# A nanobody against a subtilisin inhibitor domain

The starting design is a nanobody (VHH) that sits across several strands and neighbouring loops of a subtilisin inhibitor domain-containing protein from Streptosporangiales.

Target sequence: MHVSRAVRWAVAAAALVPLTAVPAAADPRPTGPEGAYLLMVVPVGEPAPERSASLWCGPDGGAHPAATNACDQLRKVSGRIGALAEQPGPCTLEYRPVRVTADGHWRGAPRHFDRVYPNRCAAVRGTGGALFAF

Starting binder: QLQLVESGGGLVQAGGSLRLSCTASGFGFESGWFRQGPGKEREFVASIEGLGGSTYYADSVKGRFTISRDNAKNTLYLQMNSLKSEDTAVYYCAAFVLWSGGRLRVDTYWGKGTRVTVSS

Predicted complex (target, then binder):
């Protein structure tokens, strides 16, 4: 059935299936984005600068350089960073540990992630290849 | 509690300009604009960081829209130039707020929106 059929049925269906039948005067304020995080990559045990990025999902944006890719991965796991599939591939065995954290919410539920990885490559790949790649 | 109030929406012809304002008691870590067009999902428009003033834009508005803050007036602006019919939407002000009462926590706040209609 075509969308134009809904228009032709409007006289009979306007009271029954109205695309314009919104609750009267309801406040349509959005609840905010589907998800929002502050992401941090913090070198451990050496004097190197930490890195951070904001990430908005649904709609996707913020300071994160690959927001849509990161948000697409998070949508598959309802914002649960610990459930992200690891990205396959090699990393060096160099021990330059980083602590990665995420603090935020997904569909109103609080989300927190805090893990130390043996190096940046492991942190990036261990969380799907995009989320901490900044 | 943070309240955000948008203003400056209205009817404007394609190619025209409009400036949206959002007032609040504060904007926190990052603040910005979302929009929702008729029959469309909400989309991110632009954001600006409170410290340093770095700005971020959706591809669809880059070069046409400019986000800015006036901290003395607690006001966030969106200057919209070269408006197109696809810019027709309700525009929502939003804030990304950090607070640390033990564990770092992120909250988001939003306003009621202001309607922009771009006629051809």
């Amino acid at each position: 059935m075509h969308v134009s059929r809904a228009v032709r049925w409007a006289v009979a269906a306007a009271a029954l299936v109205p695309l314009t039948a919104v609750p009267a005067a309801a406040d349509p304020r959005p609840t905010g984005p589907e998800g929002a995080y502050l992401l941090m990559v913090v070198p451990v045990g050496e004097p190197a600068p930490e890195r951070s990025a904001s990430l908005w999902c649904g709609p996707d944006g913020g300071a994160h350089p690959a927001a849509t890719n990161a948000c697409d991965q998070l949508r598959k796991v309802s914002g649960r960073i610990g459930a992200l599939a690891e990205q396959p591939g090699p990393c060096t065995l160099e021990y330059r540990p980083v602590r990665v954290t995420a603090d935020g919410h997904w569909r109103g539920a609080p989300r927190h992630f805090d893990r130390v990885y043996p190096n940046r490559c492991a942190a990036v790949r261990g969380t799907g290849g995009a989320l901490f790649a900044f | 509690q943070l309240q955000l109030v948008e203003s400056g929406g209205g009817l404007v012809q394609a190619g025209g300009s409009l400036r949206l304002s959002c007032t609040a008691s504060g904007f926190g870590f990052e603040s910005g604009w979302f929009r929702q067009g008729p029959g469309k999902e909400r989309e991110f428009v632009a954001s600006i960081e409170g410290l340093g003033g770095s700005t971020y834009y959706a591809d669809s508005v880059k070069g046409r829209f400019t986000i800015s803050r006036d901290n003395a007036k607690n006001t966030l602006y969106l200057q919209m130039n070269s408006l197109k019919s696809e810019d027709t939407a309700v525009y929502y002000c939003a804030a990304f707020v950090l607070w640390s009462g033990g564990r770092l926590r992120v909250d988001t706040y939003w306003g009621k929106g202001t309607r922009v209609t771009v006629s051809s």

Numbering runs sequentially along each chain, without an antibody scheme. All structures here are predicted, and all effects on binding are computed from them rather than measured.

The binder's Phe34, Ala94, Phe96 and Thr108 gather around target Trp56, while its Phe29 and Leu98 meet target Leu38. Binder Glu30 hydrogen-bonds to target Ser54. The binder's Arg42, Phe44, Tyr56, Tyr92 and Trp110 rest on the target's loops. This design is our first baseline, and each candidate is made from the best design so far.

## Across the target's strands

The first swap is Thr108Val, at a binder residue touching target Trp56 and His105. Against the target, the variant is predicted to perform far worse than the baseline and is dropped. It has no reliable pose. Valine is about the size of threonine, so the missing hydroxyl may be the problem.

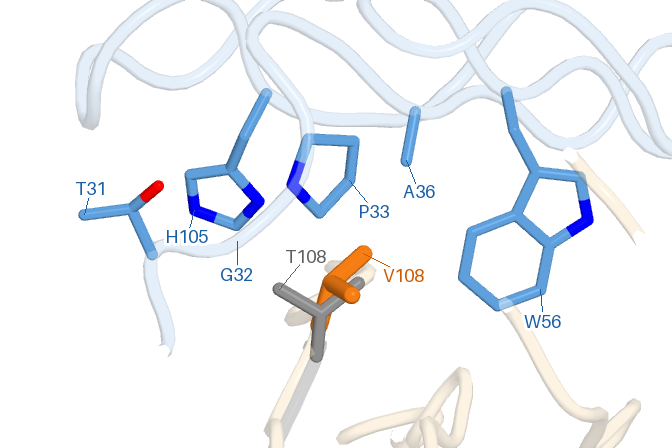
Thr108Val is shown with the old side chain gray, the new one orange, and target residues including Pro33, Trp56 and His105 blue. Each close-up shows one of several predicted models, with close polar atoms joined by dashes; the text follows the consensus of the predictions, so the two can differ.

Val106Tyr enlarges a side chain lying against target Asp103 and Gly104. Predicted binding is worse than that of the baseline, so valine stays. The complex cannot be placed with confidence, but a bulky ring plausibly fits poorly so near the target's backbone.

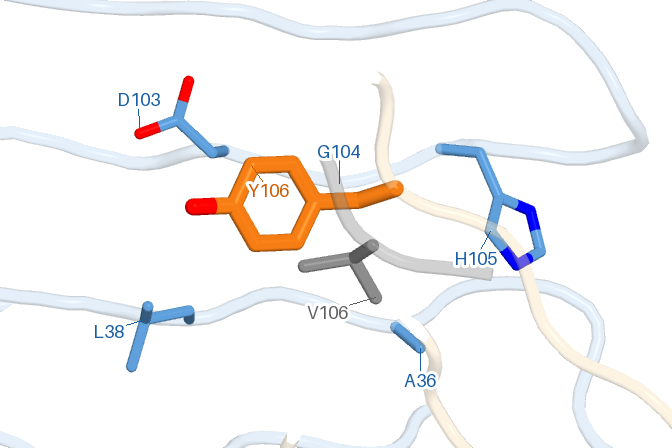
Val106Tyr appears beside target Asp103, Gly104 and His105.

Phe29Tyr adds a hydroxyl to a ring resting on target Leu38. With this swap, modelled binding improves, and the candidate becomes the baseline. The pose shifts, with Tyr29 keeping the Leu38 contact and hydrogen-bonding to target Ser52. Tyrosine probably suits this spot because it serves both a nonpolar and a polar neighbour.

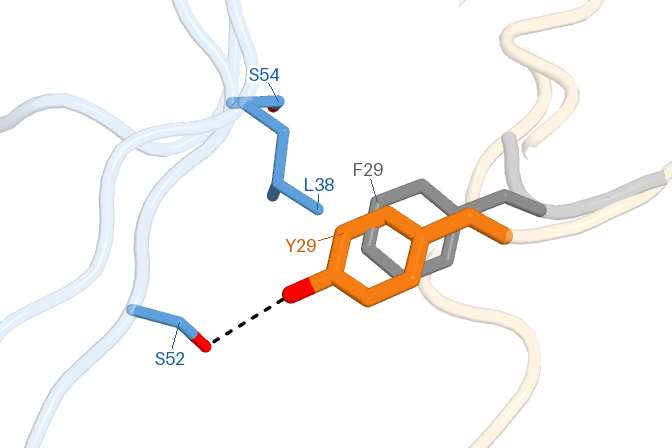
Phe29Tyr is drawn with target Leu38, Ser52 and Ser54.

Glu49Tyr replaces a residue that only grazes target Ala63. According to the model, it sharply decreases binding and is discarded. No dependable pose emerges, and the original light contact does not explain so large a loss.

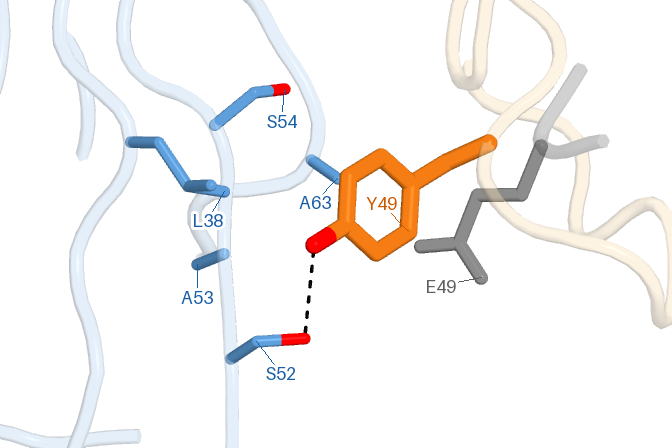
Glu49Tyr is shown near target Ser52, Ser54 and Ala63.

Thr108Leu changes a threonine that now lies against target Pro33 and Trp56. The computed effect is strongly detrimental, so threonine stays. In a shifted pose, leucine retains only Pro33. Binder Phe34 reaches target Pro33 and binder Arg103 hydrogen-bonds to target His112, but binder Phe96 and Val106 lose target Leu38 and Gly104, respectively. Like valine, leucine lacks the hydroxyl, and its bulk may add strain.

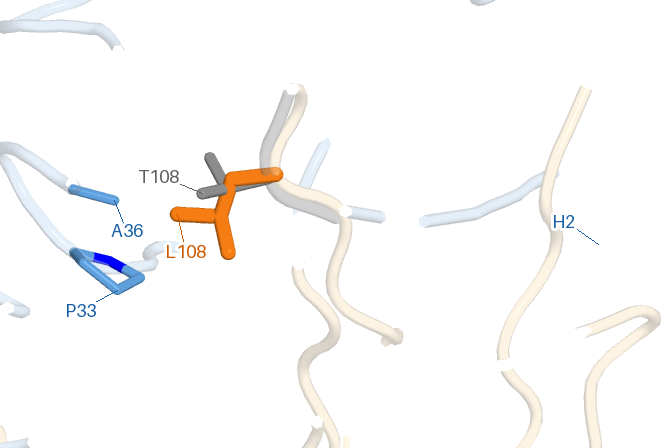
Thr108Leu appears with target Pro33 and Ala36, the old binder laid onto the new pose.

Glu30Ala removes the carboxylate that hydrogen-bonds to target Ser54. The variant is predicted to perform far worse than the baseline and is set aside. Its placement is uncertain, suggesting that this bond may help position the binder.

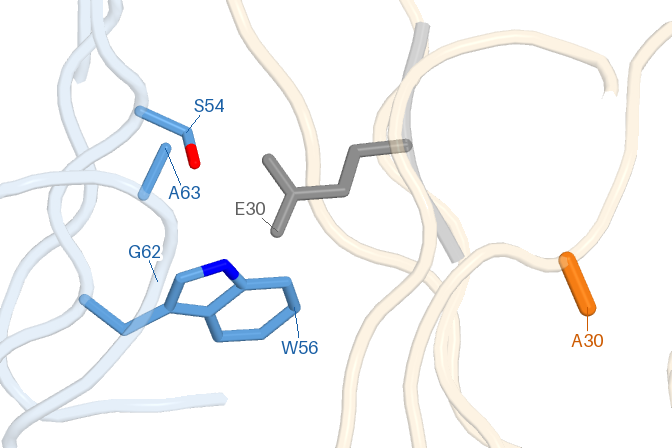
Glu30Ala is laid onto the earlier pose beside target Ser54 and Trp56.

## Around target Asp103, Ala63 and Pro33

The next candidate combines Ser31Ala and Leu104Ile. Binder Ser31 has no consistent target contact, while Leu104 touches target Asp103. Predicted binding is better than that of the baseline, and both swaps carry forward. Ala31 still has no steady partner, whereas Ile104 keeps Asp103 and adds target Leu38. Isoleucine's different branching may improve packing, but neither swap can be credited alone.

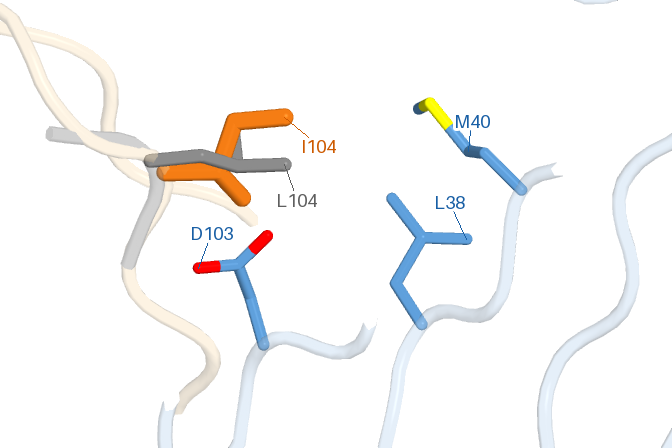
Leu104Ile is drawn with target Leu38, Met40 and Asp103.

Glu49Tyr is now paired with Ser100Gly. The glutamate brushes target Ala63, and the serine makes no lasting contact. When both swaps are introduced, modelled binding weakens greatly, and neither is kept. Tyr49 packs against Ala63 and hydrogen-bonds to the backbone of target Ser54, while Gly100 gains nothing and binder Phe44 loses target Gly62. New local contacts do not guarantee a better interface overall.

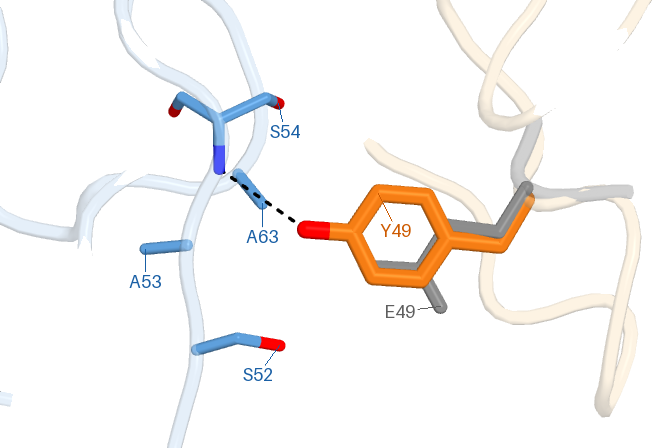
Glu49Tyr appears among target Ser52, Ala53, Ser54 and Ala63.

Glu49Tyr is then tried alone on the same baseline, again at the fringe of target Ala63. The model predicts a steep decrease in binding, so glutamate stays. There is no trustworthy pose, but the loss evidently does not require Ser100Gly. The ring may be too large, or the lost charge may matter.

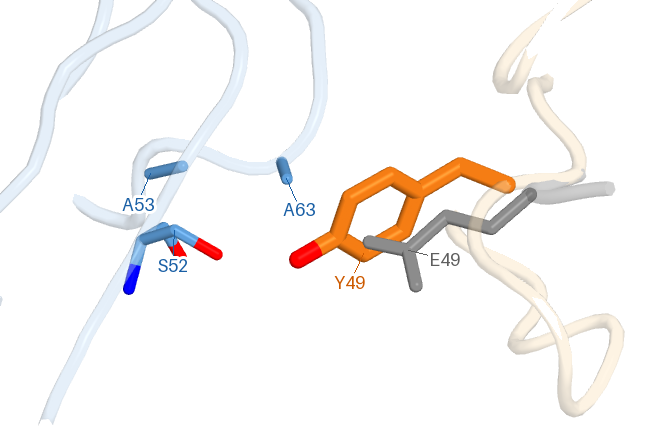
Glu49Tyr is laid onto the earlier pose near target Ser52, Ala53 and Ala63.

Thr108Val is applied to this baseline, where threonine touches target Pro33 and Trp56. Its computed effect is severely detrimental, and it is dropped. Valine keeps both contacts, yet the pose moves. Binder Arg103 gains a hydrogen bond to target His112 and binder Val106 meets target Asp103, while binder Ile104 and Trp110 lose target Leu38 and Pro59, respectively. The hydroxyl may help set the binder's orientation, although no hydrogen bond from it to the target is seen.

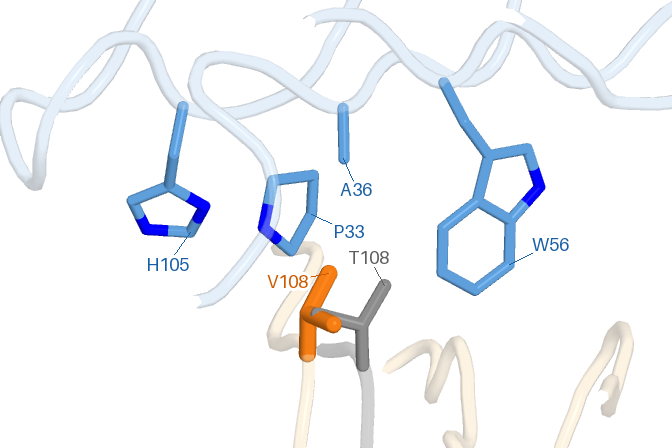
Thr108Val is shown with target Pro33, Ala36, Trp56 and His105.

## The binder's long loop and the surface around target Leu38

Arg103Ser shortens a side chain leaning on target His112. The variant is expected to perform worse than the baseline, so arginine remains. Serine makes no steady contact, probably because it cannot reach the histidine ring.

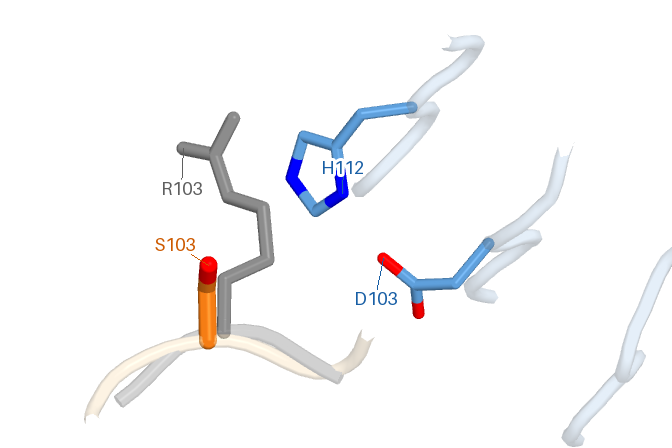
Arg103Ser appears with target Asp103 and His112.

Leu98Val trims a residue in contact with target Leu38. Predicted binding is better than that of the baseline, and the swap is adopted. Valine still touches Leu38, although binder Ile104 loses that residue and binder Arg103 leaves target His112. The contacts do not explain the gain, though a shorter side chain may let the loop settle more comfortably.

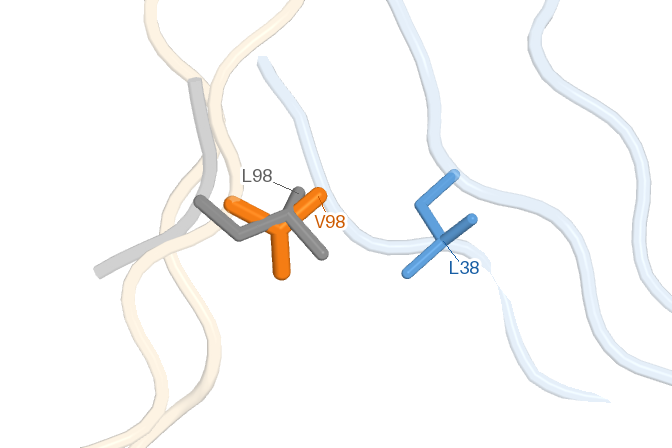
Leu98Val is drawn beside target Leu38.

Tyr56Leu and Ile104Leu together change binder residues touching target Ala63 and Asp103, respectively. With both introduced, modelled binding is much weaker, and the baseline stands. Leu56 only skims target Gly62 and Ala63, while Leu104 keeps Asp103. Binder Arg103 regains target His112, but binder Phe44 loses Gly62. Removing the broad ring may loosen packing on this target loop, though the swaps are not separated.

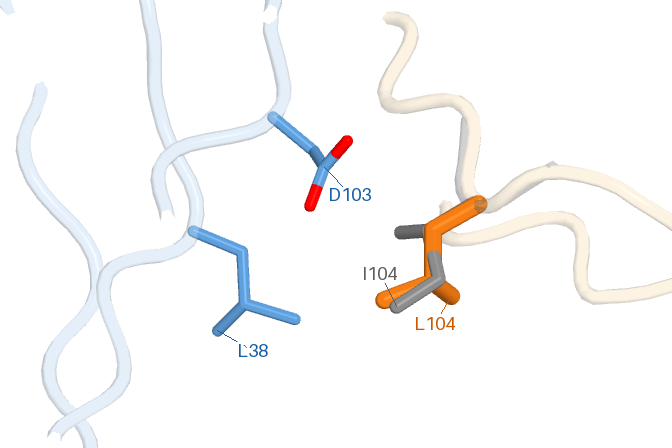
Ile104Leu is shown with target Leu38 and Asp103.

Phe96Ala removes a ring that contacts target Tyr37, Leu38, Ser54 and Trp56. According to the model, binding falls sharply, so phenylalanine stays. No reliable pose is found. A methyl group presumably leaves a gap where the ring bridged the target's strands.

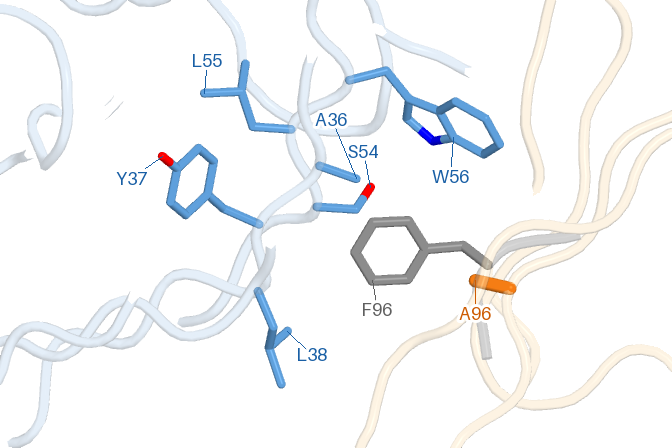
Phe96Ala is laid onto the earlier pose among target Tyr37, Leu38, Ser54 and Trp56.

Val98Leu and Ile104Leu restore the original leucines at positions touching target Leu38 and Asp103, respectively. The predicted effect is detrimental, and neither is retained. Both contacts persist, and binder Arg103 returns to target His112. The result agrees with the earlier preference for Val98, but leaves the separate contribution of Ile104 unresolved.

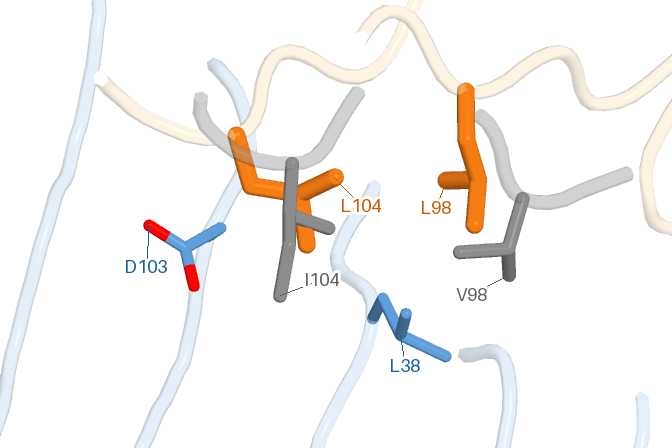
Val98Leu and Ile104Leu appear with target Leu38 and Asp103.

Glu30Tyr puts a ring in place of the hydrogen-bond partner of target Ser54. The variant is predicted to perform far worse than the baseline and is discarded. In a shifted pose, Tyr30 lies on target Leu38 and binder Val106 reaches target Asp103. However, binder Tyr29 and Phe96 both lose Leu38, and the hydrogen bonds to target Ser52 and Ser54 disappear. As with alanine, losing the carboxylate seems to unseat the binder.

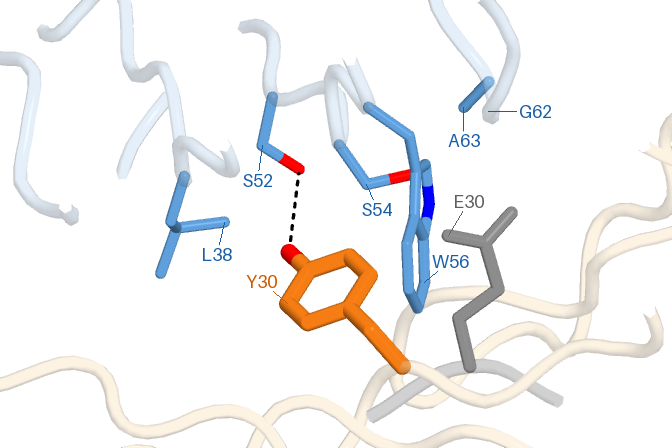
Glu30Tyr is drawn with target Leu38, Ser52, Ser54 and Trp56.

## The whole interface

The best design is the Leu98Val candidate, which also carries Phe29Tyr, Ser31Ala and Leu104Ile. Its interface is confidently modelled, and its predicted binding is far better than that of the starting design.

Final binder: QLQLVESGGGLVQAGGSLRLSCTASGFGYEAGWFRQGPGKEREFVASIEGLGGSTYYADSVKGRFTISRDNAKNTLYLQMNSLKSEDTAVYYCAAFVVWSGGRIRVDTYWGKGTRVTVSS

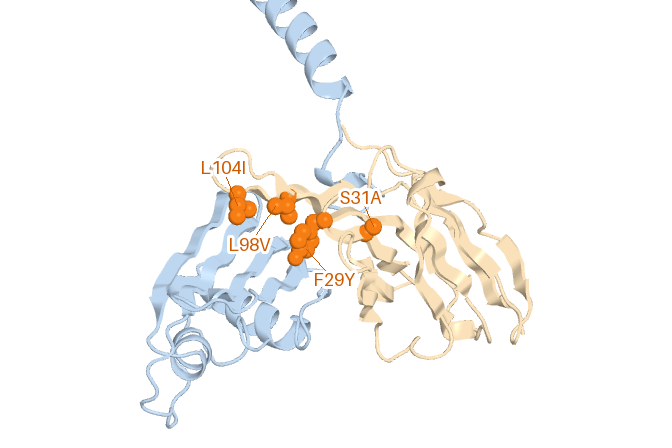
The final complex shows the target pale blue, the binder pale orange, and side chains that differ from the start as orange spheres.

The predictions favor a nonpolar core over target Leu38 and Trp56, with hydrogen bonds alongside. On the binder, that means an aromatic Phe96, a compact Val98 and a small, polar Thr108, with Tyr29 and Glu30 bonding to target Ser52 and Ser54. They also favor a long arginine over serine at binder position 103 and a small valine at 106. Support for binder Ala31, Tyr56 and Ile104 is less direct, since each changes only in paired swaps.

The swaps they disfavor put tyrosine at binder positions 30, 49 or 106, cut Glu30 or Phe96 down to alanine, or make position 108 purely nonpolar.